The target is an ASCH domain-containing protein from Pseudomonadota.

Target sequence: MRALSIRQPWCWLIVRPDLTDAARAAAIAAGTLKDIENRSWPTKVRGRVLIHASKGMTRAEYEAAQDPLWPVGGPTIELPPFDQLQRGGIVGVATIDGCVAPSDRTSPWHIEGQYGFHVVESKPLPFVACKEHSTFSKLRQRSPRSCGNCSNLESSHERDY

Starting minibinder sequence: MKELLLQLKPTNEENIYDVHAFNEDTKEEYGAIGQVELDEFGDPDYDEVREVVKSFLKKQGIDFDPEKDKIFLFMDGLPVRRDPIDLD

The two are predicted to dock like this:
Amino acid sequence: MRALSIRQPWCWLIVRPDLTDAARAAAIAAGTLKDIENRSWPTKVRGRVLIHASKGMTRAEYEAAQDPLWPVGGPTIELPPFDQLQRGGIVGVATIDGCVAPSDRTSPWHIEGQYGFHVVESKPLPFVACKEHSTFSKLRQRSPRSCGNCSNLESSHERDY
Amino acid sequence: MKELLLQLKPTNEENIYDVHAFNEDTKEEYGAIGQVELDEFGDPDYDEVREVVKSFLKKQGIDFDPEKDKIFLFMDGLPVRRDPIDLD
């Protein structure tokens, strides 16, 4: 299974390990689960992917995600404390069901001018420390136990084709 | 050094990219300084990127100041990521 690496706190906003059953359903209905990963290039990857939390996070990034006007006026959500955000490992799983072009932007989580990987059906998983290395793409199509050799990395940036 | 620009350029091996370095302040072009592999999302292995950059800076005798100096990664003239590369 491939892994998509995302920087905190954006990764936590997708996975929402704080939400269970009814609270999770309510958050989905309210649009407070992040459903877009913003990138400069499109992807053809579809289906179930592991969500990897990158190791790097700055105080500025953490504070920006608490601002409801960033990136596109998303809802105000109380983040866990900075030191409690999990980083450098697998934190969940989600489904990529589409790649939204910049011209087709509809989600409040979709940054203008970027491609948006549309993510749905996110589920928190027990934390597994690993690097986000290309090892995921080279591993046999088998259990998440194989991700122990992952590298720590950041998200891709915007692209305009 | 204030800004080092890294440009990913394709090679004849699919998914393998040359890392080209350019000093924005001095306008010096260093050419290819190493190679990295991109995954199916277009992400490099950033540990490989860091090692390529660290080796290059050491060879050039360039002191990197993380408070003042920035390293940005590009492909096709577009940023691969929003944030500068951290060497730590």

All structures and binding outcomes are predictions from a modeled interface, not measurements.

Step 1 changes binder D to W at position 83, and predicted binding worsens. In the parent sequence, this loop aspartate forms a salt bridge with target R7, despite lying near the like-charged target E61. Losing the bridge may be the cost, but the variant cannot be placed reliably.

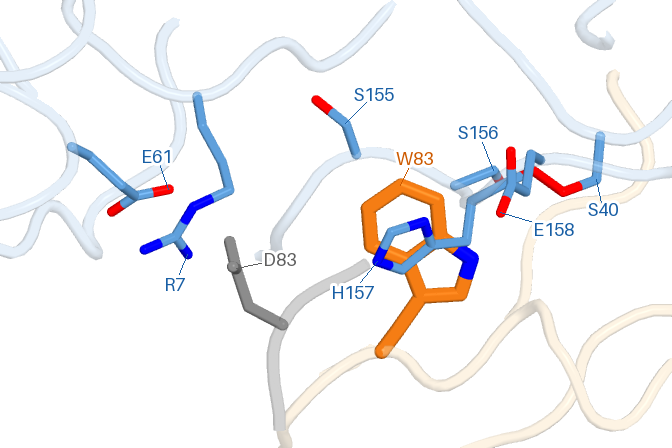
D to W at position 83, overlaid on the parent pose near target R7 and E61, with the old side chain gray, the new one orange and target residues blue. Only one of the repeated predictions is pictured each time, with dashes for its possible hydrogen bonds; the text follows the consensus of the predictions, so the two can differ.

When step 2 substitutes D to K at position 76, contact with the target should weaken. The loop aspartate only grazes target W41, and the variant's placement is uncertain, so the contacts leave the loss unexplained.

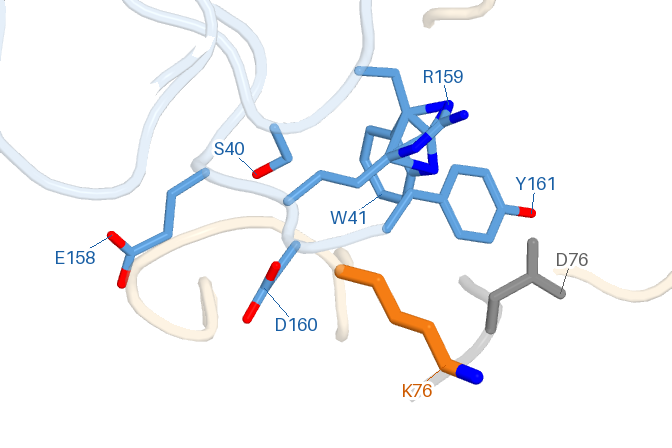
D to K at position 76, overlaid on the parent pose near target S40 and W41.

The step 3 variant, Y to Q at position 46 with P to V at position 79, is predicted to bind less tightly than the parent sequence. Binder Y46, in a helix, brushes target E132, while loop residue P79 makes a backbone hydrogen bond to target S40. Proline may brace that loop, but no dependable pose emerges and either substitution could be responsible.

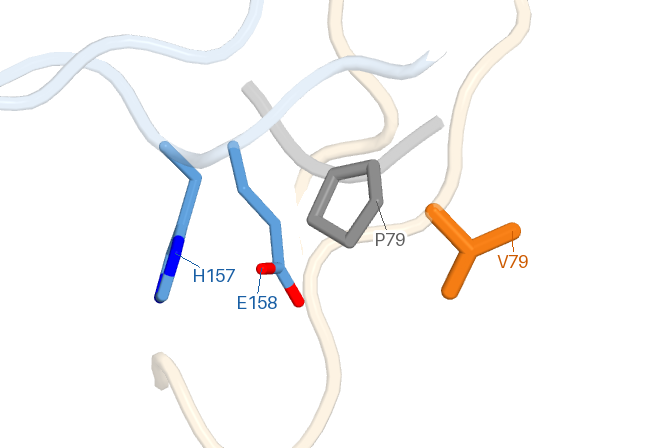
P to V at position 79, overlaid on the parent pose near target H157 and E158.

In step 4, predicted binding with L to K at position 78 and D to W at position 83 improves. The binder shifts, and its K78 rests against target S40 as well as W41, the leucine's partner. Binder W83 gives up the bridge to target R7 but packs against target A60 and E61, replacing repulsion from E61 with a hydrogen bond. Since W83 alone is unfavorable, the gain appears to need K78, by itself or in combination. Both substitutions are carried forward.

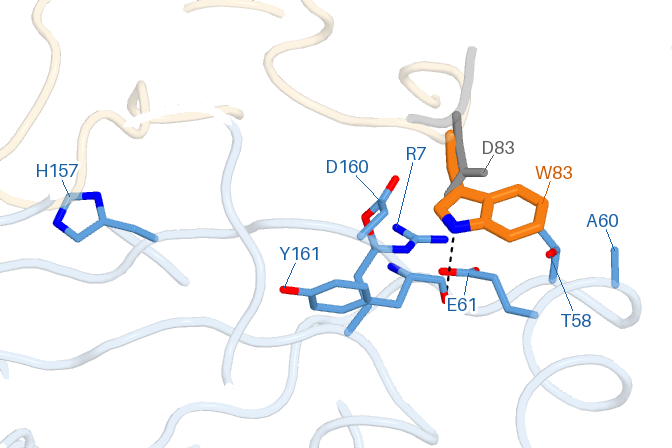
D to W at position 83, near target R7, A60 and E61.

When step 5 applies D to T at position 86, contact with the target should strengthen greatly. The loop aspartate has no stable partner, whereas the uncharged threonine settles against target G56. In the shifted pose, binder P84 gains a backbone hydrogen bond to target R7, while binder E40 and F41 leave target T43. Better anchoring of the binder's tail plausibly outweighs those losses. T86 is kept.

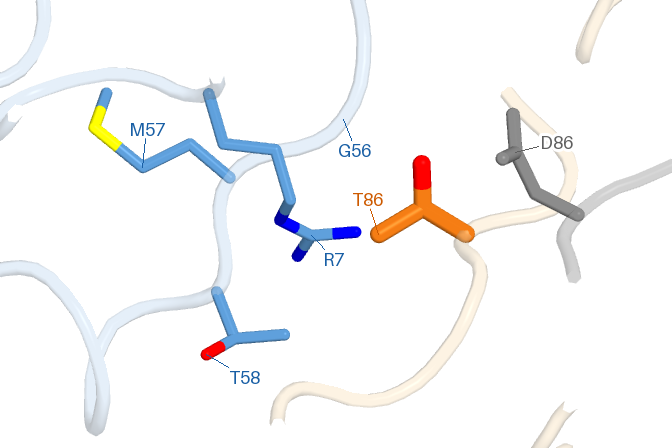
D to T at position 86, near target G56, M57 and T58.

Taken alone, the step 6 substitution, E to I at position 37, leaves predicted binding about as tight as before. This strand position trades a salt bridge with target R140 for a glancing contact with target H133, and binder E40 slips off target V45. The bridge seems dispensable, but the parent sequence stays.

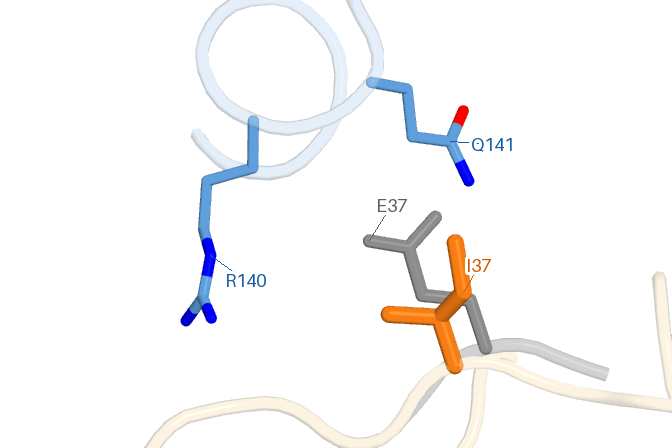
E to I at position 37, near target R140 and Q141.

In step 7, predicted binding with D to H at position 45 worsens sharply. The loop histidine keeps the aspartate's packing against target H133 and adds a hydrogen bond. However, the binder moves: its F41 gains a backbone hydrogen bond to target W41, but its E40, K78 and R81 lose contacts with target V45, W41 and S5, respectively. These scattered losses may outweigh the gains.

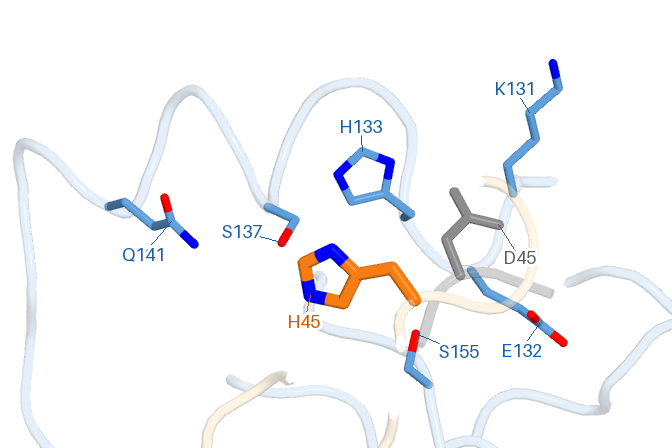
D to H at position 45, near target E132 and H133.

When step 8 introduces R to H at position 81, binding is expected to persist about unchanged. The loop arginine hydrogen-bonds to the backbone of target S5 but sits near the positive target R39. Histidine instead leans on target R7, so the lost bond and relieved repulsion may cancel. The parent sequence is retained.

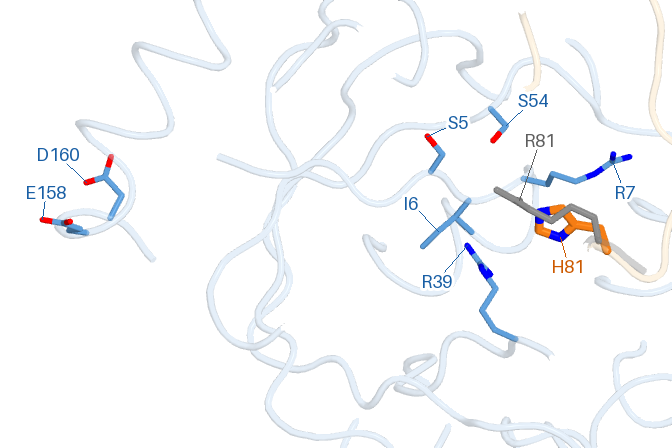
R to H at position 81, near target S5, R7 and R39.

The step 9 variant, R to E at position 81, is predicted to bind more tightly than the parent sequence. Like histidine, glutamate leaves target S5 and R39 to lie against target R7, but it also forms a salt bridge there. That pairing probably supplies the gain, even though binder E81 and D45 now approach the acidic target E61 and E132, respectively. E81 is carried forward.

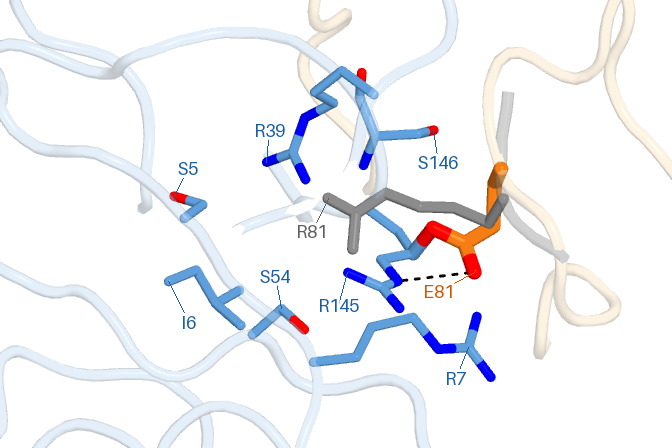
R to E at position 81, near target S5, R7 and R39.

In step 10, predicted binding with D to W at position 47 and E to A at position 81 worsens. Helix position 47 exchanges a salt bridge with target K55 for packing against target K131, and alanine no longer reaches target R7. Either lost bridge could matter, as could the accompanying rearrangement around binder F41.

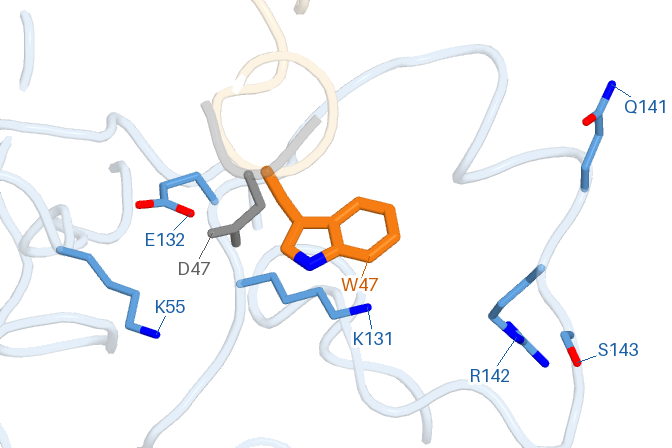
D to W at position 47, near target K55 and K131.

When step 11 combines D to F at position 43 with E to Q at position 81, contact with the target should weaken markedly. The loop phenylalanine lies against target R39 and W41 but cannot reproduce the aspartate's salt bridge to R39. Glutamine still touches target R7 without a charge to pair, and binder D47 loses its bridge to target K55. Packing appears to compensate poorly for these charge pairs.

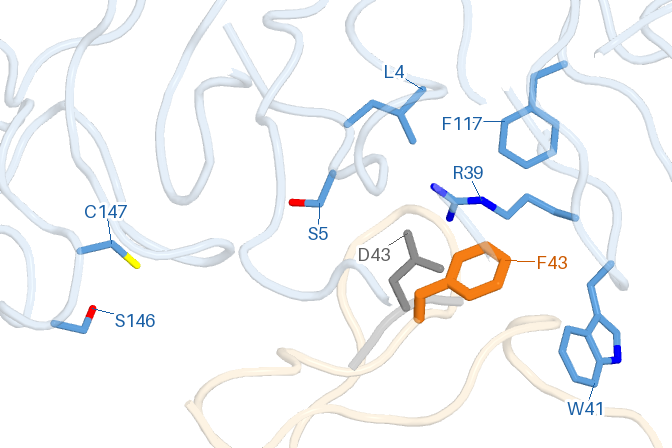
D to F at position 43, near target R39 and W41.

The step 12 variant, D to N at position 43 with K to V at position 78, is predicted to bind far less tightly than the parent sequence. Asparagine removes the charge facing target R39, and valine shortens a side chain that spans target S40 and W41. The variant has no trustworthy pose, and the two effects cannot be separated.

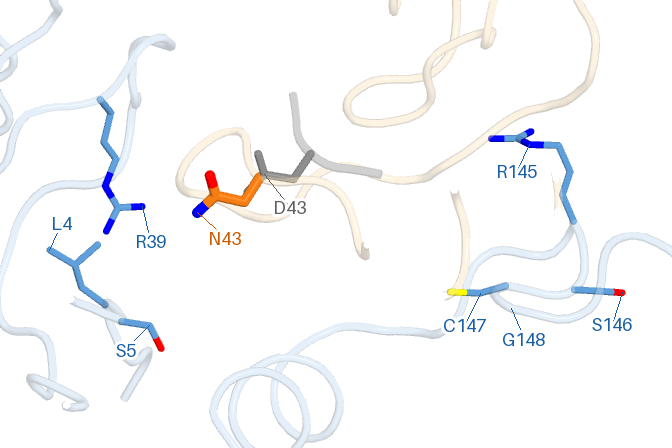
D to N at position 43, near target L4, S5 and R39.

In step 13, predicted binding with G to A at position 42 worsens greatly. Glycine makes no lasting contact, while alanine skims target S5, R39 and E132 in a shifted pose. The loop between binder F41 and D43 may need glycine's small size or backbone freedom.

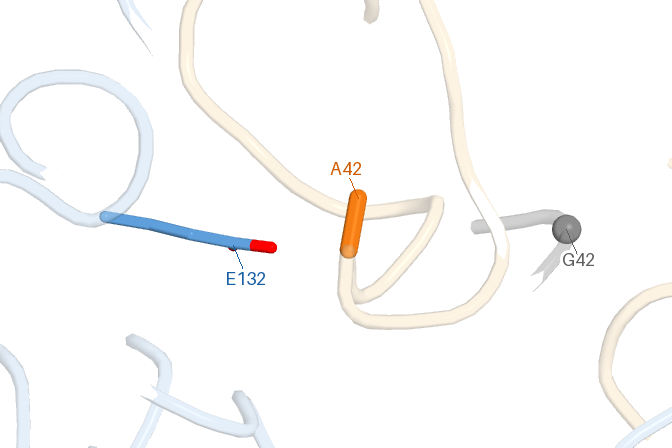
G to A at position 42, near target E132, with the parent binder overlaid on the new pose.

When step 14 applies D to L at position 39, contact with the target should weaken. Unlike the unpartnered loop aspartate, leucine packs against target E132 and H133. Binder F41 and D43 also gain contacts, but binder E40 and K78 pull away from target V45 and W41, respectively. The added packing may draw the binder into a poorer position.

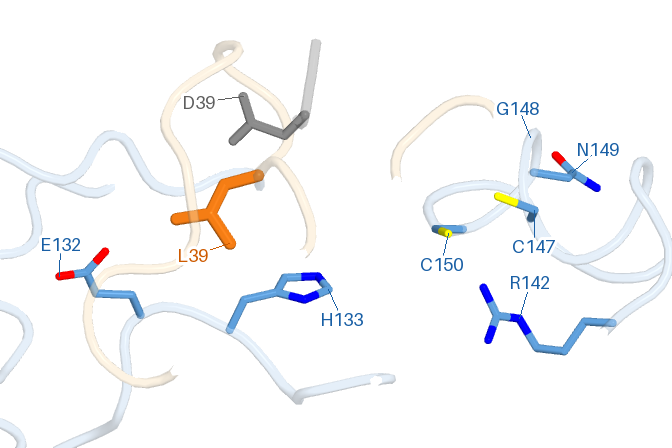
D to L at position 39, near target E132 and H133.

The step 15 variant, D to L at position 47 with E to L at position 81, is expected to bind much less tightly than the parent sequence. The leucines touch target K131 and R7, but the salt bridges to target K55 and R7 disappear. Binder P84 and T86 also release target R7 and G56, which may explain why the loss exceeds that in step 10.

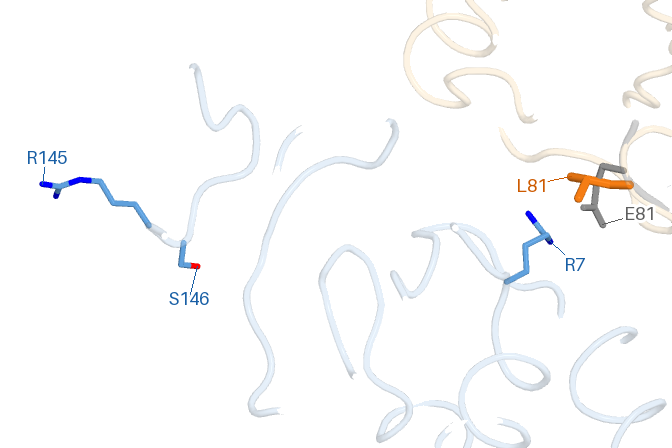
E to L at position 81, near target R7.

In step 16, predicted binding with V to F at position 80 holds. Either side chain rests on target W41 from this loop, and the larger ring brings no evident benefit, although the shifted pose lets binder D47 touch target K131. The parent sequence stays.

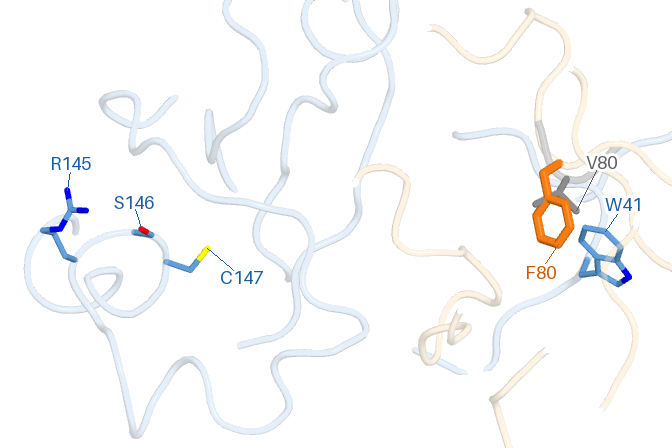
V to F at position 80, near target W41.

The best design comes from step 9 and is predicted to bind far better than the start, with a confidently modeled interface. It carries L to K at position 78, R to E at position 81, D to W at position 83 and D to T at position 86.

Final sequence: MKELLLQLKPTNEENIYDVHAFNEDTKEEYGAIGQVELDEFGDPDYDEVREVVKSFLKKQGIDFDPEKDKIFLFMDGKPVERWPITLD

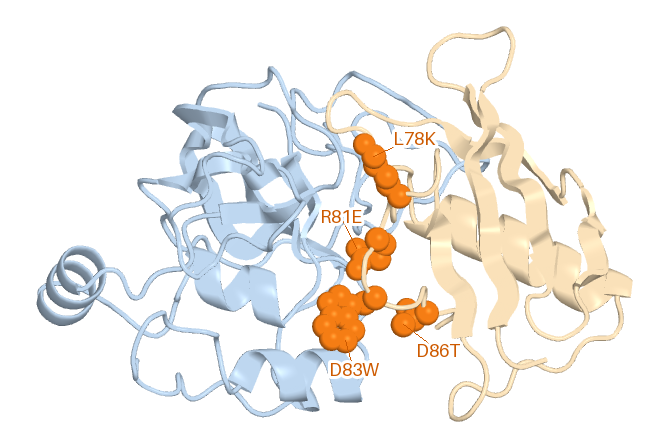
The final complex, with the target pale blue, the binder pale orange and side chains that differ from the start as orange spheres.

The predictions favor a binder that engages this target through two segments. In the first, acidic side chains at binder positions 40, 43 and 47 pair with target R2, R39 and K55. Binder F41, never varied, sits against the hydrophobic target L4, V45, I96 and F117, with glycine favored beside it at position 42.

In the second, binder M75, K78 and V80 gather around target W41, and position 80 also accepts phenylalanine. The backbones of binder P79 and P84 bond to target S40 and R7. The models prefer glutamate at position 81 for target R7, threonine at 86 against target G56, and, in the presence of binder K78, tryptophan at 83 against target W10, A60, E61 and A64. They disfavor enlarging position 42, placing leucine at 39 or histidine at 45, and combinations that neutralize the acids at 43, 47 and 81, even when new packing appears.